Q: A tryptophan on the last strand of the target, a DUF1902 domain-containing protein from Pseudohalocynthiibacter aestuariivivens, lies against a helix of a 92-residue minibinder.

The target is: MKNRLINITATWDGKTGIWVATSTDVQGLAIEAERPEDLESKAETAIANLLGLSDAEALDVIIRFQWIA

The starting binder is: SEMAKVEAQADQVLKSLDEDLKAFIKENKNAKDVKKVQAQQYSIAAIHMVELQILIKEMRGLGATPKEAKRQLRRGKKIIRRQFKRLEKQHQ

Predicted complex (target, then binder):
Amino acid sequence: MKNRLINITATWDGKTGIWVATSTDVQGLAIEAERPEDLESKAETAIANLLGLSDAEALDVIIRFQWIA
Amino acid sequence: SEMAKVEAQADQVLKSLDEDLKAFIKENKNAKDVKKVQAQQYSIAAIHMVELQILIKEMRGLGATPKEAKRQLRRGKKIIRRQFKRLEKQHQ
Repeated sequence: MKNRLINITATWDGKTGIWVATSTDVQGLAIEAERPEDLESKAETAIANLLGLSDAEALDVIIRFQWIA
Repeated sequence: SEMAKVEAQADQVLKSLDEDLKAFIKENKNAKDVKKVQAQQYSIAAIHMVELQILIKEMRGLGATPKEAKRQLRRGKKIIRRQFKRLEKQHQ
């Protein structure tokens, strides 16, 4: 339980013009953004909130994005 | 020191990130599917950012503060933002 790796799948929805991110590692994660950097920022915040992480604890989590368009 | 060694490794990861993104942009000057190219660019960046996060965790174990750790993450994000803007302009 020492390494916390969270996989995020970010998929481009061409019909709505947004990136949609989900994860099997974080129950309840569902975020959207028009730009990848905004999606990353939202994901970091959502992960910390959903897992109850302090700022310091969040830095011990490794977030791996997979981008699919 | 151990900290200096880990910091040098982070510098090398950031250099590789910048070089790989520049090479990708050059190789994809004439690409037609802009969103697939963007996804590919961000996927390249993600590989390096995982490496950076691992090194940041090592720095934290050696005594780096959360502020110092966030500064290292910002270095990587700035490179990605700069190179993403270049790719966008290339496809206008």

How do they meet?

A: Every structure and binding outcome here comes from prediction, and none is measured. That tryptophan is W67. Binder helix 2 runs along its strand, past target I62 to F65, and also reaches target W12 and P36. Binder helix 3 covers target L59 and forms salt bridges with target R35, E44 and D55. Each mutant is built on and compared with the reference, the best design so far.

Q: Would K35->E, A39->F and I54->K together be a gain or a loss for binding?

A: A large predicted loss. In the reference, binder K35 rests on target W12, binder A39 on target W67, and binder I54 grazes target I62. The mutant has no reliable placement, so the damage cannot be assigned to the new charges or the bulky ring individually.

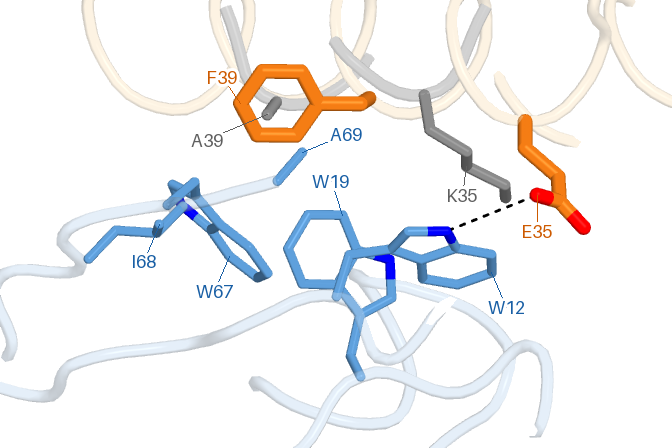
A39->F and K35->E near target W12, W19 and W67, with old side chains gray, new ones orange and target residues blue. In every panel, a dashed line is a polar contact in that particular model; the text counts only contacts that most of the models share.

Q: Does M3->L weaken or strengthen the association?

A: It is predicted to strengthen it, and this mutant becomes the reference. Neither side chain at this helix 1 position keeps a target contact. Elsewhere, binder Y42 trades a hydrogen bond to target E37 for packing against target E40. Leucine may settle the binder's helices differently, but the contacts do not explain the gain.

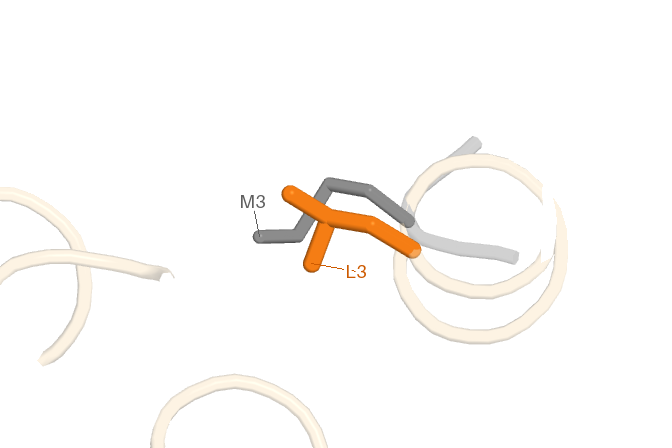
M3->L, with no target residue near enough to draw.

Q: Does A39->I leave the target bound more firmly than the reference does?

A: No, about as firmly in the prediction, so alanine stays. Isoleucine keeps alanine's contacts with target W19 and W67 and adds target A69. Binder Y42 shifts from target E40 to W19, while binder A46 loses target F65. The gains and losses may cancel.

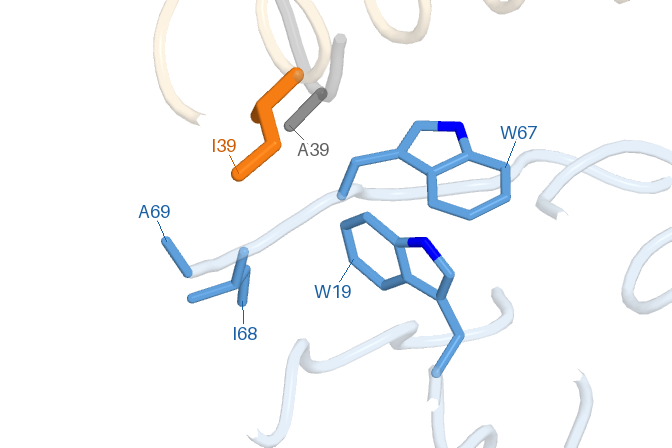
A39->I beside target W19, W67, I68 and A69.

Q: Can you tell me whether A46->M improves or worsens binding?

A: It greatly worsens predicted binding. Binder A46, midway along helix 2, sits against target F65. Methionine also reaches target R64, but binder Y42 leaves target E40 and binder Q53 loses its hydrogen bond to the backbone of target I63. The longer side chain probably props the helix away from the strand.

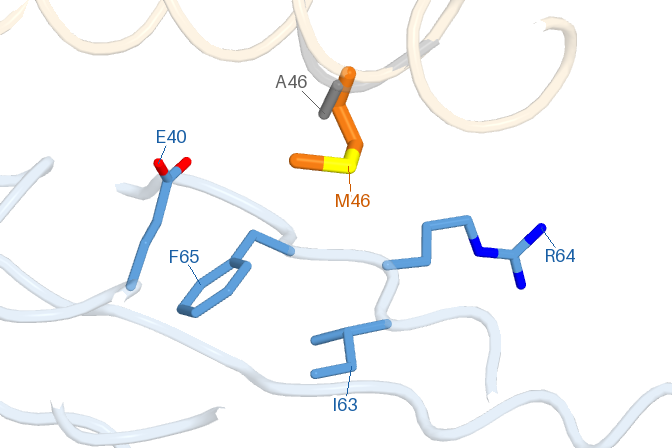
A46->M with target E40, I63, R64 and F65.

Q: What would you expect from A46->N, A64->G and R74->K together?

A: Expect weaker binding. Binder N46 keeps the contact with target F65, hydrogen-bonds to its backbone and touches target R64, while binder R60 picks up target A56, L59 and D60. Binder positions 64, in a loop, and 74, in helix 3, have no lasting target contact before or after. Bulk at 46 may outweigh the new contacts, though the replacements are not separated.

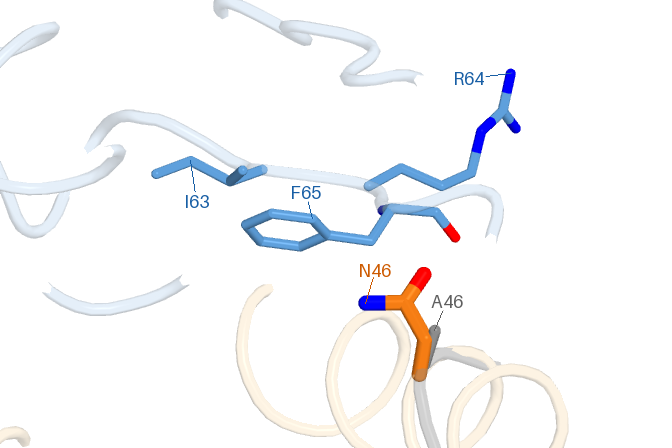
A46->N next to target I63, R64 and F65.

Q: If I drop F84->E from the panel, would I miss a better binder?

A: No, predicted binding is about the same. Binder F84 in helix 3 lies on target P36, which glutamate only brushes. Binder Q38 now meets that proline, perhaps compensating, and the salt bridge from binder E88 to target R35 disappears without evident cost.

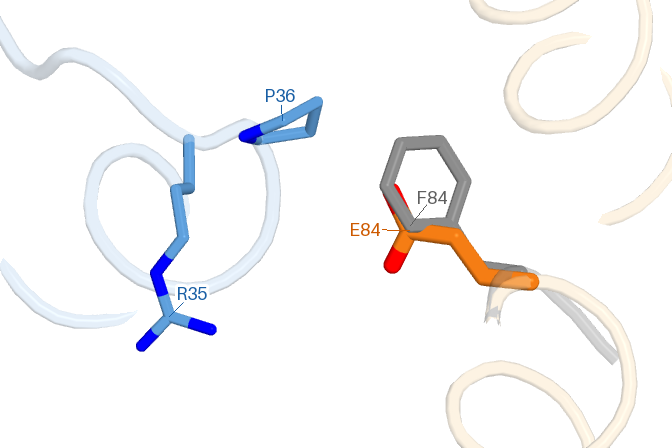
F84->E near target R35 and P36.

Q: Would A46->I be a gain or a loss?

A: A large loss by prediction. Where alanine fits against target F65, isoleucine yields no dependable complex. Its branched side chain is bulky close to the backbone, which, alongside the methionine result, suggests that there is little room here.

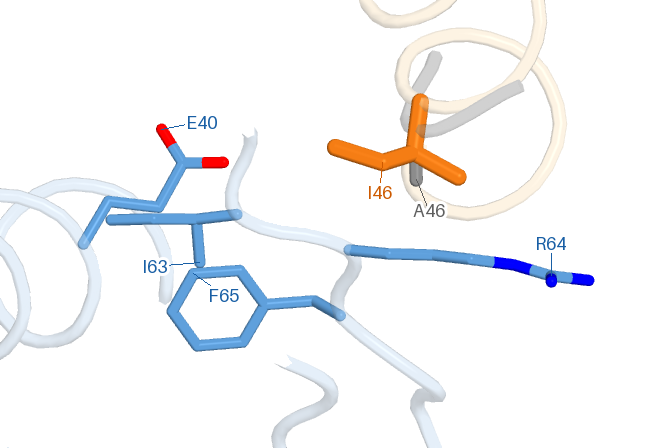
A46->I with target E40, I63, R64 and F65.

Q: Does A69->F in the binder weaken or strengthen the association?

A: It weakens the modelled association. This helix 3 alanine touches target L59, whereas phenylalanine finds no steady partner. Binder A39 and Y42 gain contacts around target I68, A69 and W19, but binder Q53 and K57 lose their hydrogen bonds to target I63 and N3. The ring seems to shift the binder instead of fitting against the leucine.

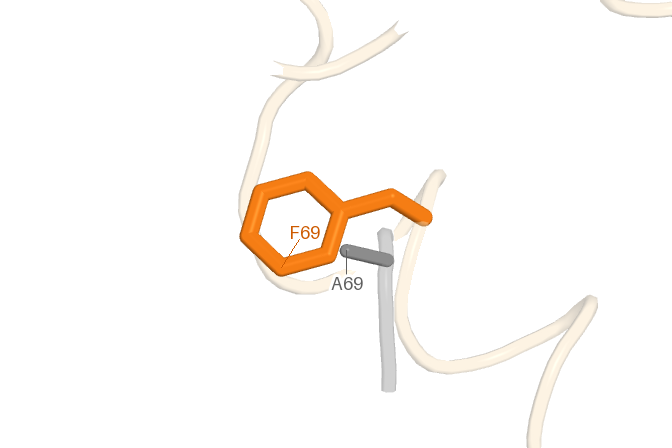
Binder A69->F, with the old binder laid onto the new pose and no target residue near enough to draw.

Q: Do K35->M, A46->S and K67->R leave the target bound more firmly?

A: No, the computed hold is about the same, and none is carried forward. Binder M35 keeps target W12 and adds W19. Binder S46 stays on target F65 and hydrogen-bonds to its backbone, while binder position 67 remains without a steady contact. Serine appears small enough to be tolerated, at least in this combination.

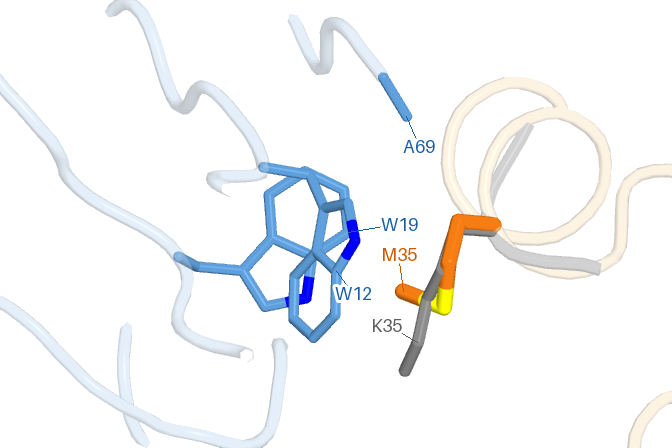
K35->M beside target W12, W19 and A69.

Q: Do K35->V, A39->N and K77->H improve or worsen binding?

A: They worsen it sharply in the prediction, leaving no trustworthy pose. In the reference, binder K35 and A39 cover target W12, W19 and W67, and binder K77 pairs with target E44. A polar amide against tryptophans or the loss of a salt bridge could be costly, but no replacement is isolated.

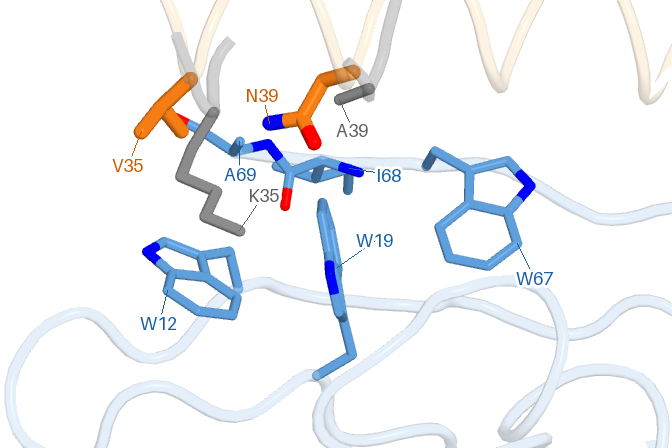
A39->N and K35->V laid onto the earlier design's pose, near target W12, W19 and W67.

Q: What would you expect with Y42->R, K70->E and F84->W?

A: Weaker binding is expected. Binder R42 keeps target P36 and W67 and forms a salt bridge with target E40, and binder W84 stays on the proline. Binder E70, however, loses lysine's contacts with target D55 and L59, and binder Q53, A69 and E88 also lose contacts. Repulsion from target D55 is a plausible contributor.

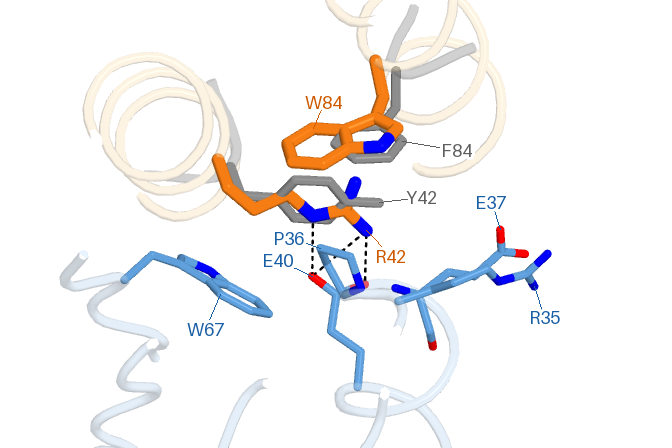
Y42->R and F84->W among target R35, P36, E37, E40 and W67.

Q: Would skipping S43->Y mean missing a better binder?

A: No, predicted binding falls steeply. Binder S43 in helix 2 hydrogen-bonds to the backbone of target W67. Tyrosine hardly meets that residue, and binder Y42 loses target E40. A hydroxyl at the end of a large ring probably cannot stand in for serine's so close to the strand.

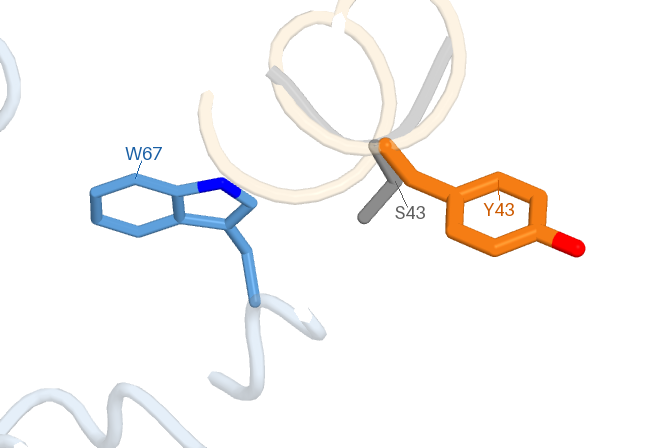
S43->Y next to target W67.

Q: Would A39->R, Q53->Y and E88->D be a gain or a loss?

A: A large computed loss, with no convincing docked arrangement. The replacements put a charge where binder A39 meets target W19 and W67, remove the amide that bonds to target I63, and shorten the acid that reaches target R35. Any of them could contribute.

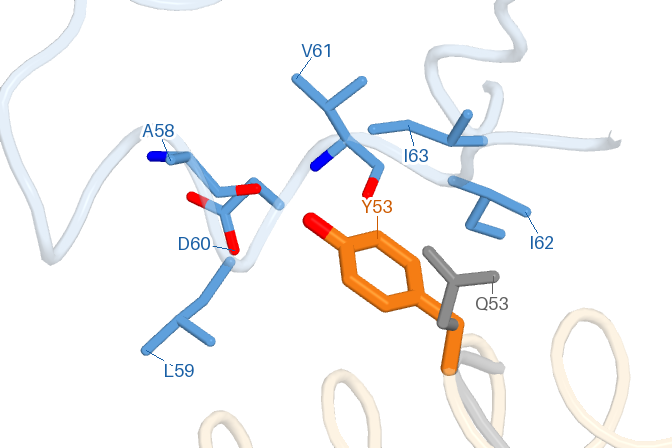
Q53->Y laid onto the earlier design's pose, beside target A58 through I63.

Q: Do N30->D, K35->I and Y42->M weaken or strengthen the association?

A: They strengthen it in the prediction, and all three join M3->L in the new reference. Binder I35 touches target W12 and W19, where lysine reaches only W12. Binder M42 keeps target P36 and W67 but gives up E40, and binder R81 gains packing on target E37. Binder loop position 30 has no steady contact either way. Nonpolar side chains plausibly suit these tryptophan and proline rings, though the credit belongs to the set.

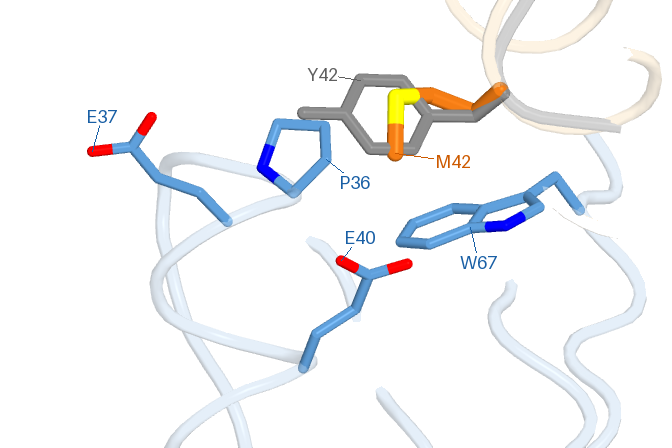
Y42->M among target P36, E37, E40 and W67.

Q: Does R81->N leave the target bound more firmly than this reference does?

A: No, about as firmly by prediction, so arginine stays. Binder R81 in helix 3 lies against target E37 and forms a salt bridge with it. Asparagine keeps the packing and offers a hydrogen bond, suggesting that a neutral polar partner is enough.

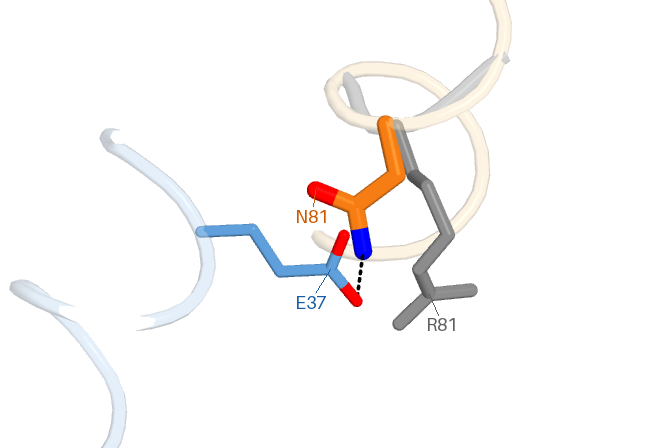
R81->N beside target E37.

Q: Can you tell me whether M42->Y, Q53->W and F84->Q improve or worsen binding?

A: They make predicted binding far worse, and the mutant cannot be placed reliably. In the reference, binder M42 and F84 share target P36, and binder Q53 holds target I62 and the backbone of I63. Earlier designs accommodate tyrosine at 42 and a polar residue at 84, so suspicion falls on tryptophan at 53, without proof.

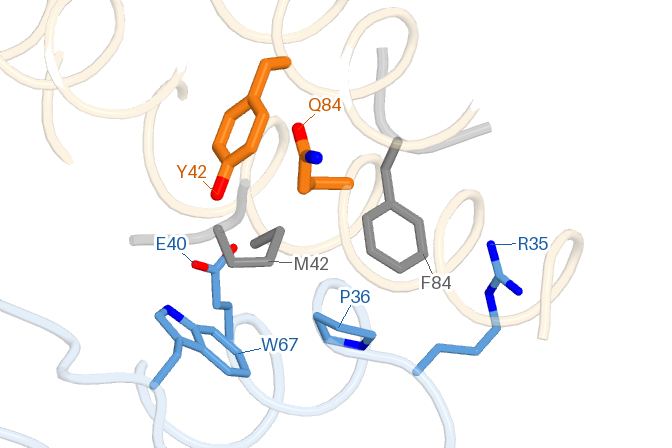
M42->Y and F84->Q laid onto the earlier design's pose, near target R35, P36, E40 and W67.

Q: What would you expect from A69->D in the binder?

A: Expect much weaker binding. Aspartate loses alanine's contact with target L59, and neighbouring binder K70 loses its salt bridge to target D55. Binder R60 gains target L59 and D60 without rescuing the mutant. A carboxylate probably fits poorly against a leucine flanked by acidic residues.

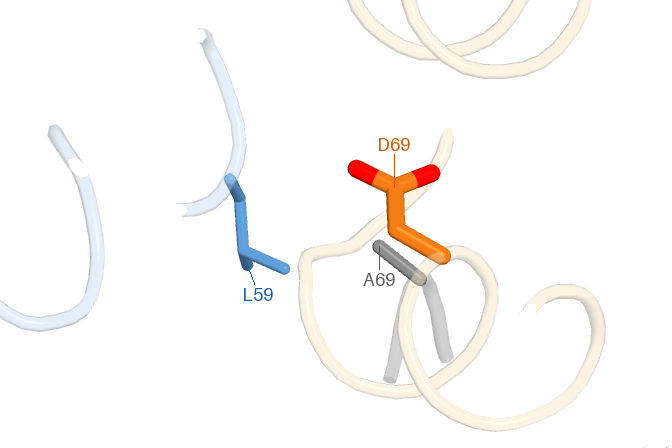
Binder A69->D near target L59.

Q: If I leave out K57->R, would I miss a better binder?

A: No, it is predicted to bind about the same, and lysine stays. Binder K57 in helix 2 hydrogen-bonds to target N3, whereas arginine lies against target D60 and I62. One interaction appears to substitute for the other.

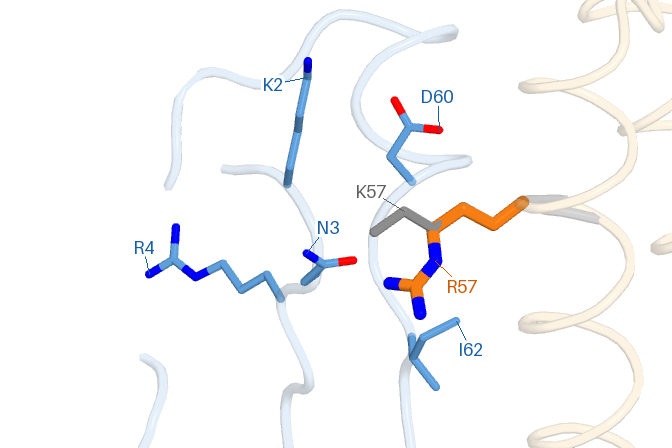
K57->R with target K2, N3, R4, D60 and I62.

Q: Would K70->Q be a gain or a loss?

A: A large predicted loss. Binder K70 pairs its charge with target D55 and rests against target L59, while the glutamine mutant has no credible pose. Lysine's positive tip and long carbon chain may both matter. Charge alone is an incomplete explanation, since the earlier mutant containing K70->E suffers less, albeit in a different background.

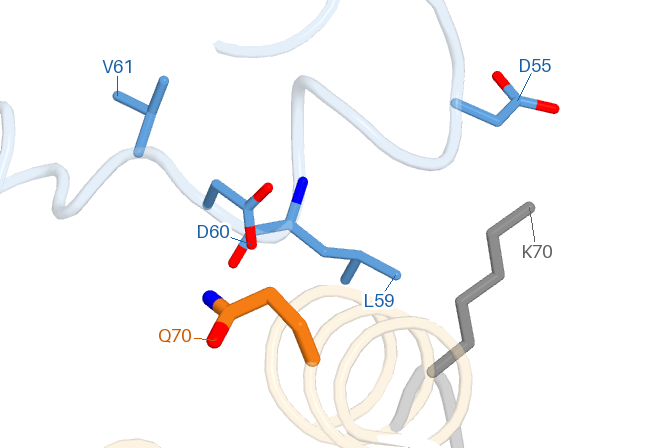
K70->Q laid onto the earlier design's pose, near target D55, L59, D60 and V61.

Q: Which design is best overall?

A: The one carrying M3->L, N30->D, K35->I and Y42->M, which is predicted to bind far better than the start.

Its sequence is: SELAKVEAQADQVLKSLDEDLKAFIKENKDAKDVIKVQAQQMSIAAIHMVELQILIKEMRGLGATPKEAKRQLRRGKKIIRRQFKRLEKQHQ

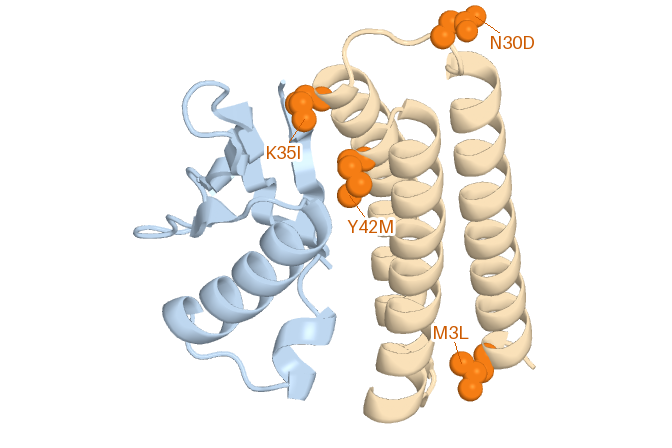
The whole final complex, with the target pale blue, the binder pale orange and side chains that differ from the start as orange spheres.

Q: What does this target want from a binder?

A: The predictions favor a helix lying close along the target's last strand, with nonpolar side chains toward its tryptophans. Binder I35, A39 and M42 together cover target W12, W19, W67 and P36. Farther along, they favor serine at binder 43 and a small residue at 46, against target F65. Glutamine at binder 53 bonds to the target backbone and seems worth keeping, although its aromatic replacements appear only in combinations.

On helix 3, the predictions favor binder A69 against target L59 and binder K70 reaching target D55. Binder positions 57, 81 and 84 each tolerate a replacement without gaining from it. What they disfavor is bulk at binder 43 or 46, a large ring or an acid at 69, and giving up the lysine at 70.